# Side-chain replacements in a minibinder against a HicB family antitoxin

## The starting design

The starting design is a 90-residue minibinder that lays two helices against a type II toxin-antitoxin system HicB family antitoxin from Limosilactobacillus.

Target sequence: MNKVTYPAVFTKTRKGIRVDFPDLPDAFAEGDDKQLAISNAKLSLAMVIIDQQTHFEEVPTPSCRSLVEAKYPVGTVCEITVDLDQY

Starting binder sequence: DERRREERRLLLAFRLSLRRYQRIADRIQRKAEAAAESGDDASEEERARLRRQARYQRRQIGFHMRKGAARAARELRRVRRRRRRRRRRQ

Modelled complex:
């Protein structure tokens, strides 16, 4: 089982929803609604982690959800899990 | 020598990442094609939404492929500069 979980910040935009991962700045996504935004965020998260593992880089330790909520009070924080074996 | 082995490892890692990204892109394309077929009776708005989603996901993969290529180029230049400096000191 090769699953990873990171907190993500969901922000409403004019065109839908944007998702950012505070621990992984290169992982971000947008979607027309929450379901699509989550799907796109999972892809972006998987791509960033796969790239780091392929190059034998340290993968950042996920931040605690409550810490992220304190830092980003405007957005909504959800944890996103991906199974790297599905990618 | 050890620097040649490092160069080969960098190129191998880059090639492996490209193959994996291509497989993911192919899977996304196949999923989009299947959705278009099953949506023969779906509203044009829903089909357009699915097409936008697939285009966005393919752009995400393209972004990460380009980033990986740029990284590989930087690392190779760094390794090659170290080899050139060592030879000059001889």
């Amino acid at each position: 089982m090769n699953k990873v979980t990171y907190p993500a910040v969901f922000t409403k935009t004019r065109k839908g929803i944007r998702v950012d991962f505070p621990d992984l700045p290169d992982a971000f996504a947008e979607g027309d609604d929450k379901q699509l935004a989550i799907s796109n965020a999972k892809l972006s998260l998987a791509m960033v982690i796969i790239d780091q593992q392929t190059h034998f880089e340290e993968v950042p330790t996920p931040s605690c959800r409550s810490l992220v909520e304190a830092k980003y009070p405007v957005g909504t924080v959800c944890e996103i899990t991906v199974d790297l074996d599905q990618y | 020598d050890e620097r040649r082995r490092e160069e080969r490892r960098l190129l191998l890692a880059f090639r492996l990442s490209l193959r994996r990204y291509q497989r993911i892109a192919d899977r996304i394309q196949r999923k989009a094609e299947a959705a278009a077929e099953s949506g023969d009776d779906a509203s044009e708005e829903e089909r357009a939404r699915l097409r936008r989603q697939a285009r966005y996901q393919r752009r995400q993969i393209g972004f990460h492929m380009r980033k990986g290529a740029a990284r590989a180029a930087r690392e190779l230049r760094r390794v090659r500069r170290r080899r050139r400096r060592r030879r000059r000191r001889q």

Binder helix 1 sits against target M47, I50 and the C-terminal residues. Helix 2 runs from acidic target D32 and D33, past a strand and the helix bearing L36 and N40, to D51, H55 and E57.

All structures and binding changes here are computed predictions, not laboratory measurements. Each trial is compared with the incumbent, the best design up to that point, and every replacement is in the binder.

## Trial 1: A13L/R20Y/Y21K/Y56N

In helix 1, A13 grazes target T54, R20 contacts target I50 and the L84 and Y87 backbones, and Y21 touches target M47. In helix 2, Y56 packs against target A29, E30 and N40 and hydrogen-bonds to the E30 backbone.

Predicted binding is reduced. L13 reaches target H55, Y20 packs against target I50 and Y87, and K21 pairs with target D51, while binder R71 loses its salt bridge to that aspartate. The small N56 only brushes target N40, so lost strand contact may outweigh the gains.

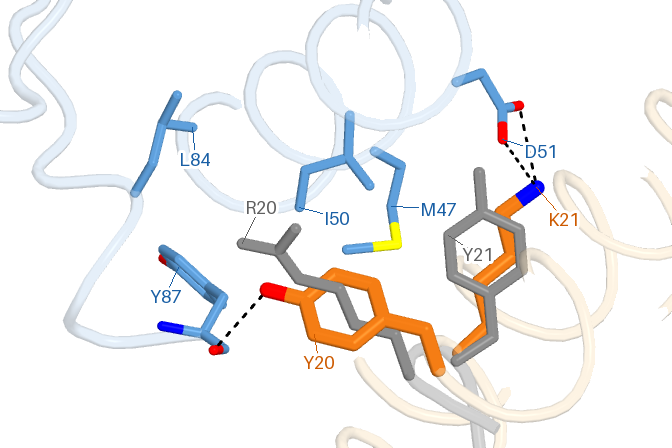
R20Y and Y21K near target M47, I50, D51, L84 and Y87, with old side chains gray, new ones orange and target residues blue. Only one of the repeated predictions is pictured each time, with dashes for its possible hydrogen bonds; a bond that most other predictions lack is treated as absent in the text.

## Trial 2: Q53N/R82E

Both positions are in helix 2. Q53 rests on target L36 and hydrogen-bonds to target N40, while R82 has no stable target contact.

The variant is a better predicted binder and becomes the incumbent. N53 makes the same contacts with a shorter amide, E82 stays clear of the target, and binder Q60 loses contacts with target N40 and L43. These changes do not explain the gain.

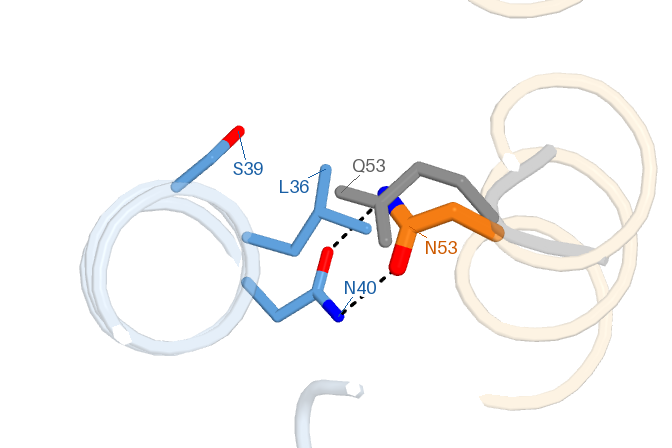
Q53N beside target L36, S39 and N40.

## Trial 3: R52A/Q57L

In helix 2, R52 forms a salt bridge with target D32. Q57 hydrogen-bonds to target N40 and lies against L43.

Predicted binding is greatly reduced, and the binder cannot be placed reliably enough to read new contacts. Alanine cannot form the salt bridge, nor leucine the side-chain hydrogen bond, so either loss could be responsible.

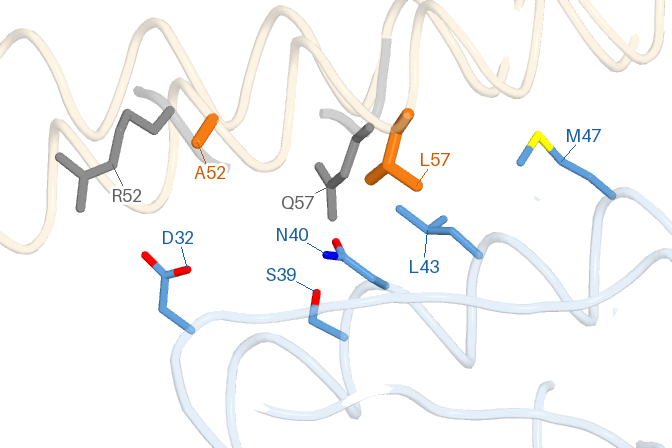
R52A and Q57L with target D32, S39, N40, L43 and M47.

## Trial 4: Y21A/R71K

Y21 packs against target M47 and hydrogen-bonds to its backbone. R71, in helix 2, pairs with target D51 and E57 and rests on H55.

Predicted binding is essentially unchanged, and the incumbent stays. K71 reproduces the arginine's contacts, whereas A21 hardly reaches target M47. Unless the effects cancel, lysine serves this acidic site adequately and the ring at 21 contributes little.

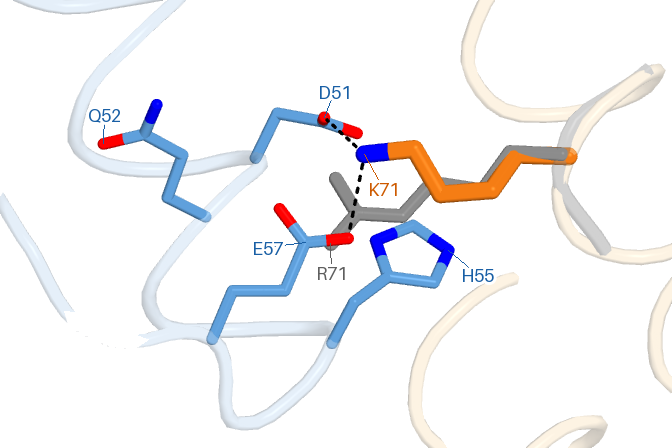
R71K among target D51, Q52, H55 and E57.

## Trial 5: R71K/A72F

R71 again starts out paired with target D51 and E57. Its neighbor A72 makes no lasting contact with the target.

Predicted binding is improved, and both replacements are carried forward. K71 retains the salt bridges, and F72 packs against target T54 and H55. The newly covered surface is the likelier cause, since R71K brought no gain alongside Y21A, although A72F is not tested alone.

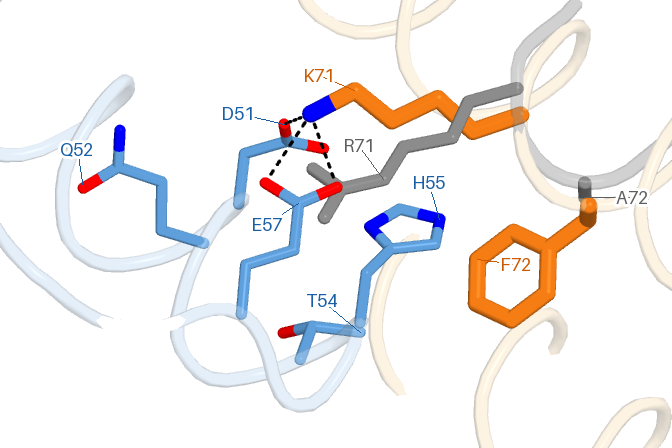
R71K and A72F near target D51, Q52, T54, H55 and E57.

## Trial 6: R49A/K71N

These positions lie at opposite ends of the helix 2 interface. R49 pairs with target D33 and packs against L36, and K71 bridges target D51 and E57.

The result is a much poorer predicted binder. A49 loses contact, and N71 only skims the two acids. Removing positive charge from both acidic patches probably accounts for the drop.

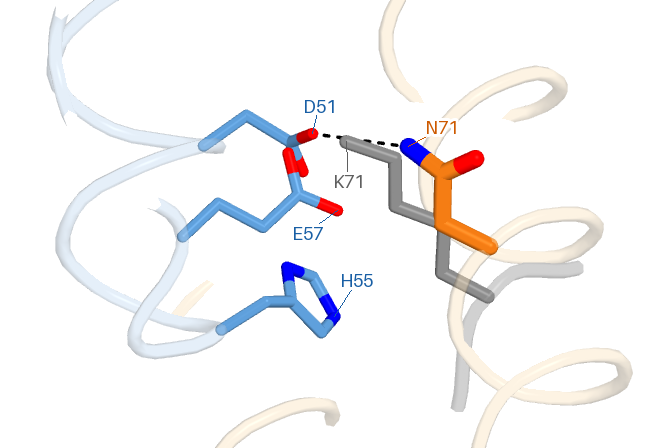
K71N with target D51, H55 and E57.

## Trial 7: Q60N/K67L

Midway along helix 2, Q60 lightly touches target F28, and K67 forms a salt bridge with target D26.

Predicted binding is reduced. N60 has only glancing contacts with target F28, L43, S44 and M47. L67 still lies against target D26 but cannot complement its charge, a plausible source of the loss.

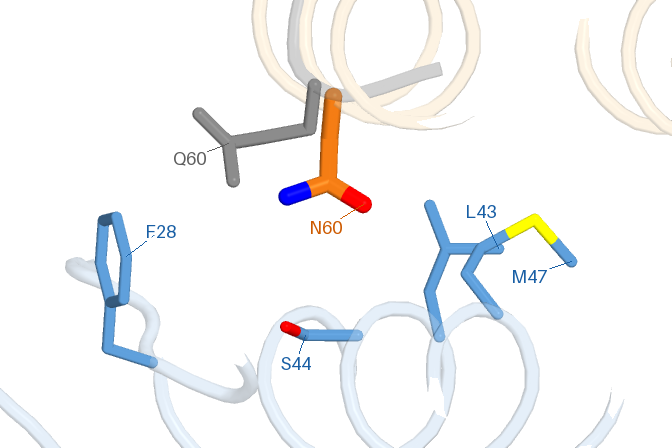
Q60N near target F28, L43, S44 and M47.

## Trial 8: R20H/Q60L

R20 packs against target I50 and hydrogen-bonds to the L84 and Y87 backbones. Q60 is in marginal contact with target F28.

This pair gives a poorer predicted binder. H20 packs against target I50 and Y87 and keeps the Y87 hydrogen bond, but not the one to L84. L60 meets target S44, while binder F63 and H64 gain contacts with target F28 and S44, respectively. With gains as well as losses, the cause is unclear.

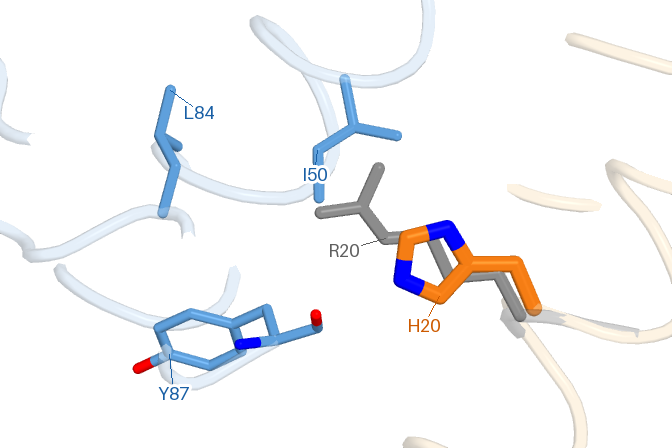
R20H beside target I50, L84 and Y87.

## Trial 9: R9K/N53D

R9, early in helix 1, has no stable target contact. N53 touches target L36 and hydrogen-bonds to N40.

Predicted binding is sharply reduced. K9 remains away from the target and D53 keeps the asparagine's contacts, so lost contacts at these positions do not explain it. A negative charge may be unfavorable on the stretch of helix that faces target D32 and D33.

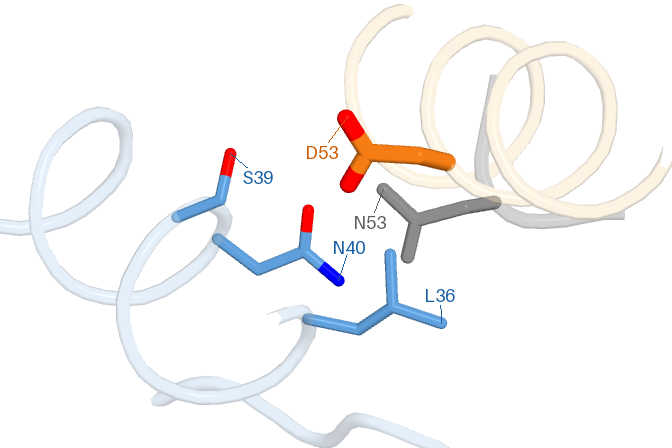
N53D with target L36, S39 and N40.

## Trial 10: I24L/N53L/Y56F/F72Y

I24, in helix 1, rests on target Y87. N53 and Y56 hydrogen-bond to target N40 and the E30 backbone, respectively, and F72 covers target T54 and H55.

The combination is a far poorer predicted binder. L24 adds contact with target L43, but L53 and F56 pack without their predecessors' hydrogen bonds, and Y72 disengages. Binder Q57 also loses its bond to target N40. The thinner polar network around that asparagine may matter, though no replacement is isolated.

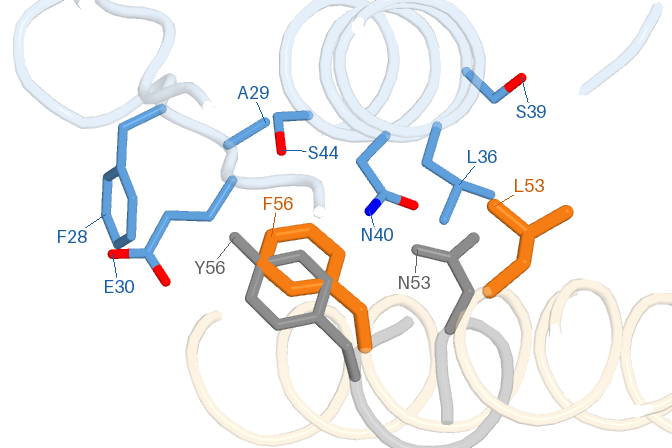
N53L and Y56F among target F28, A29, E30, L36, S39, N40 and S44.

## Trial 11: R49K/F72Y

R49 contacts target D33 and L36, and F72 lies across target T54 and H55.

Although both replacements are conservative, predicted binding is reduced. K49 keeps the salt bridge and packs against target D32 and L36. Y72 touches only target H55. Tyrosine here also misses target T54 in trial 10, suggesting that the added hydroxyl fits poorly, but the lysine may share responsibility.

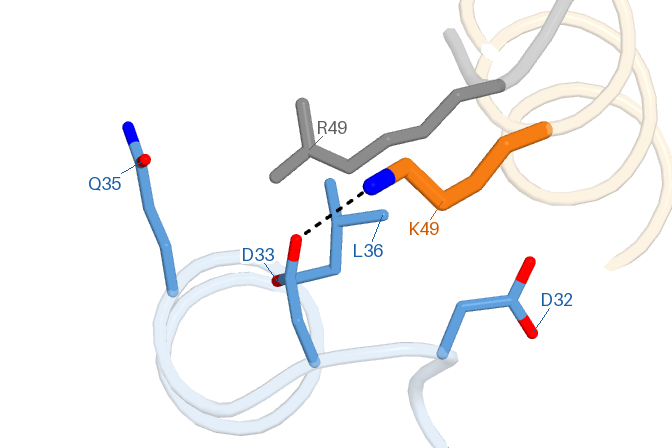
R49K near target D32, D33, Q35 and L36.

## Trial 12: I24V/Y56H

I24 packs against target Y87. Y56 spans target A29, E30 and N40 and bonds to the E30 backbone.

A large reduction in predicted binding follows. V24 touches target M47 and Y87, and binder R20 loses its bond to target L84. H56 preserves the hydrogen bond to target E30 but no longer covers A29, so that bond may be insufficient without the larger ring.

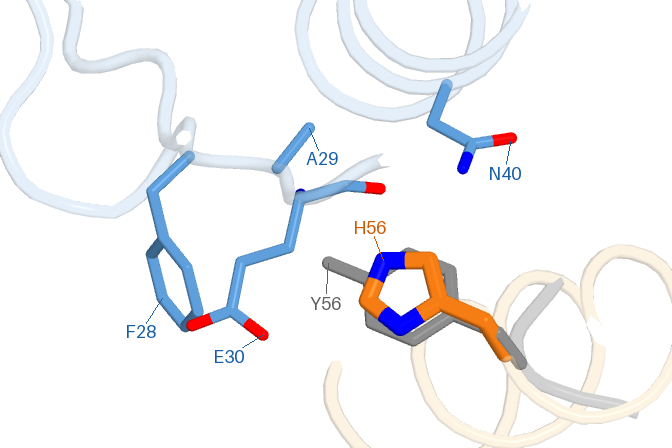
Y56H against target F28, A29, E30 and N40.

## Trial 13: R27H/R49G

R27, in helix 1, just brushes target Q86 and Y87. R49 pairs with target D33 and rests on L36.

The variant is a poorer predicted binder. Neither H27 nor G49 holds a target contact. The missing salt bridge is a likely contributor, and glycine may also destabilize the helix.

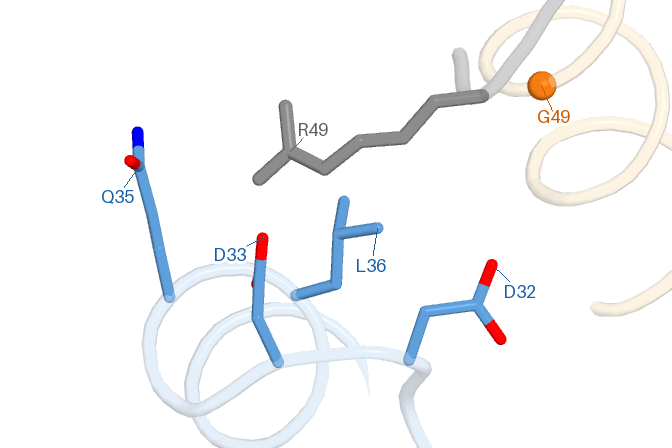
R49G with target D32, D33, Q35 and L36.

## Trial 14: R9M/R20F/G68S/E75Q

R9 and E75 have no stable target contacts. R20 touches target I50 and the L84 and Y87 backbones, and G68, in helix 2, makes a backbone hydrogen bond to target H55.

Predicted binding is improved, and this variant becomes the incumbent. M9 stays off the interface, while F20 packs against target M47, I50 and Y87, a largely nonpolar surface suited to its ring. S68 adds a hydrogen bond to target D51. Q75 rests on target H55 and bonds to its backbone, and the replacement removes a negative charge near an acidic patch. Binder A13, R23 and I24 also gain contacts. Any of these changes could contribute.

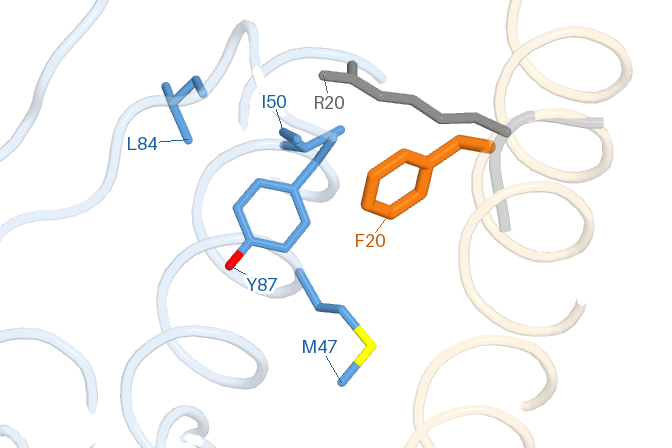
R20F among target M47, I50, L84 and Y87.

## Trial 15: I24F/Y56K

I24 now touches target L43 and Y87, and Y56 still lies across target A29, E30 and N40.

Predicted binding is much reduced. F24 adds contact with target M47, while K56 trades all the tyrosine's contacts for a salt bridge with target D32. Several contacts gained in trial 14 also disappear. An extra charge pair seemingly cannot substitute for covering the strand.

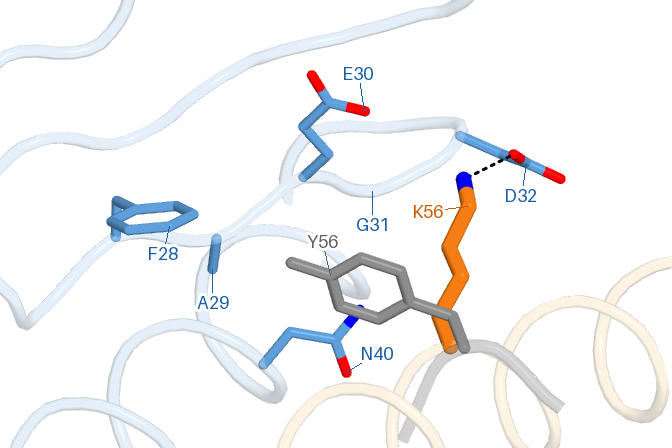
Y56K near target F28, A29, E30, G31, D32 and N40.

## Trial 16: F20Y/Y56F/S68G/K71R

F20 packs against target M47, I50 and Y87. Y56 hydrogen-bonds to the target E30 backbone, S68 bonds to target D51 and H55, and K71 pairs with target D51 and E57.

This design is a much poorer predicted binder. Y20 loses target M47, G68 loses contact altogether, and R71 keeps both salt bridges. Binder F56 packs where the tyrosine did but lacks the hydroxyl to bond with target E30. The missing hydrogen bonds and reduced packing at 20 are plausible joint causes.

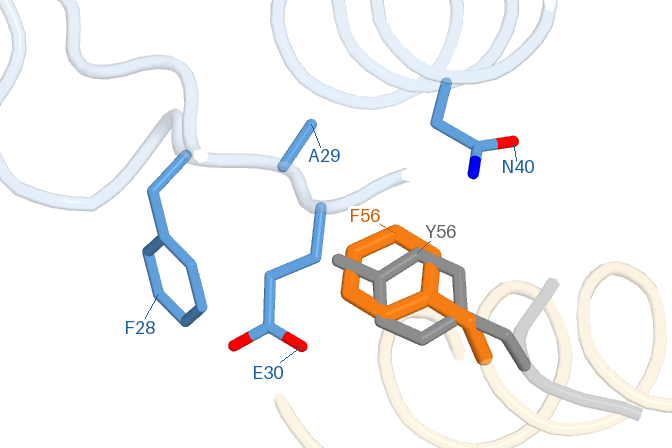
Y56F against target F28, A29, E30 and N40.

## Trial 17: S68H/K71S/F72T/Q75Y

All four helix 2 residues contact target H55. S68 also bonds to target D51, K71 bridges target D51 and E57, and F72 touches target T54.

Predicted binding is strongly reduced. H68, S71 and T72 make hydrogen bonds to target D51 or H55, and Y75 rests on H55. However, both salt bridges and the ring at 72 are gone, and neutral polar contacts apparently do not compensate.

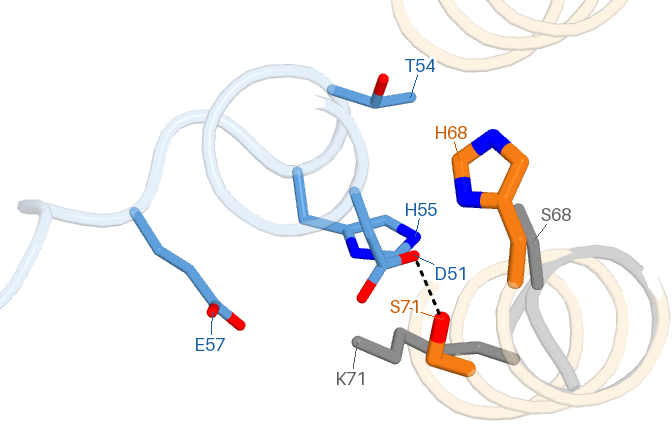
S68H and K71S with target D51, T54, H55 and E57.

## The resulting design

The best design comes from trial 14 and carries R9M/R20F/Q53N/G68S/R71K/A72F/E75Q/R82E. It is a far better predicted binder than the start, with a confidently modelled interface.

Final binder sequence: DERRREERMLLLAFRLSLRFYQRIADRIQRKAEAAAESGDDASEEERARLRRNARYQRRQIGFHMRKSAAKFARQLRRVRRERRRRRRRQ

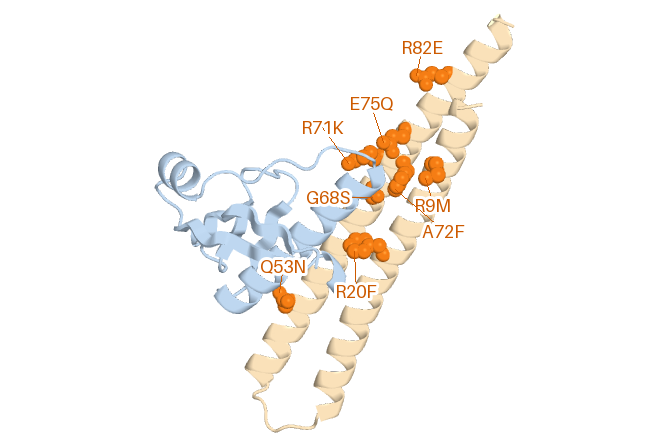
The whole final complex, with the target pale blue, the binder pale orange and side chains that differ from the start as orange spheres.

## What this target wants from a binder

Because replacements come in groups, single-position preferences are inferences. The predictions favor positive side chains opposite the target's acids: binder R49 at target D33, R52 at D32, K67 at D26, and lysine or arginine at 71 between D51 and E57.

In the center, they favor neutral amides, binder N53 and Q57, bonding to target N40. They also favor binder Y56, which both covers the target strand and hydrogen-bonds to its backbone. Every variant lacking this tyrosine is a poorer predicted binder.

The favored packing comes from binder F20 and I24 on the surface formed by target L43, M47, I50 and Y87, and from binder F72 on target T54 and H55. Binder S68 and Q75 add hydrogen bonds nearby, while position 21 appears to tolerate a small residue.

The predictions disfavor removing the salt bridges, an acid at 53, leucine in place of either central amide, and tyrosine at 20 or 72.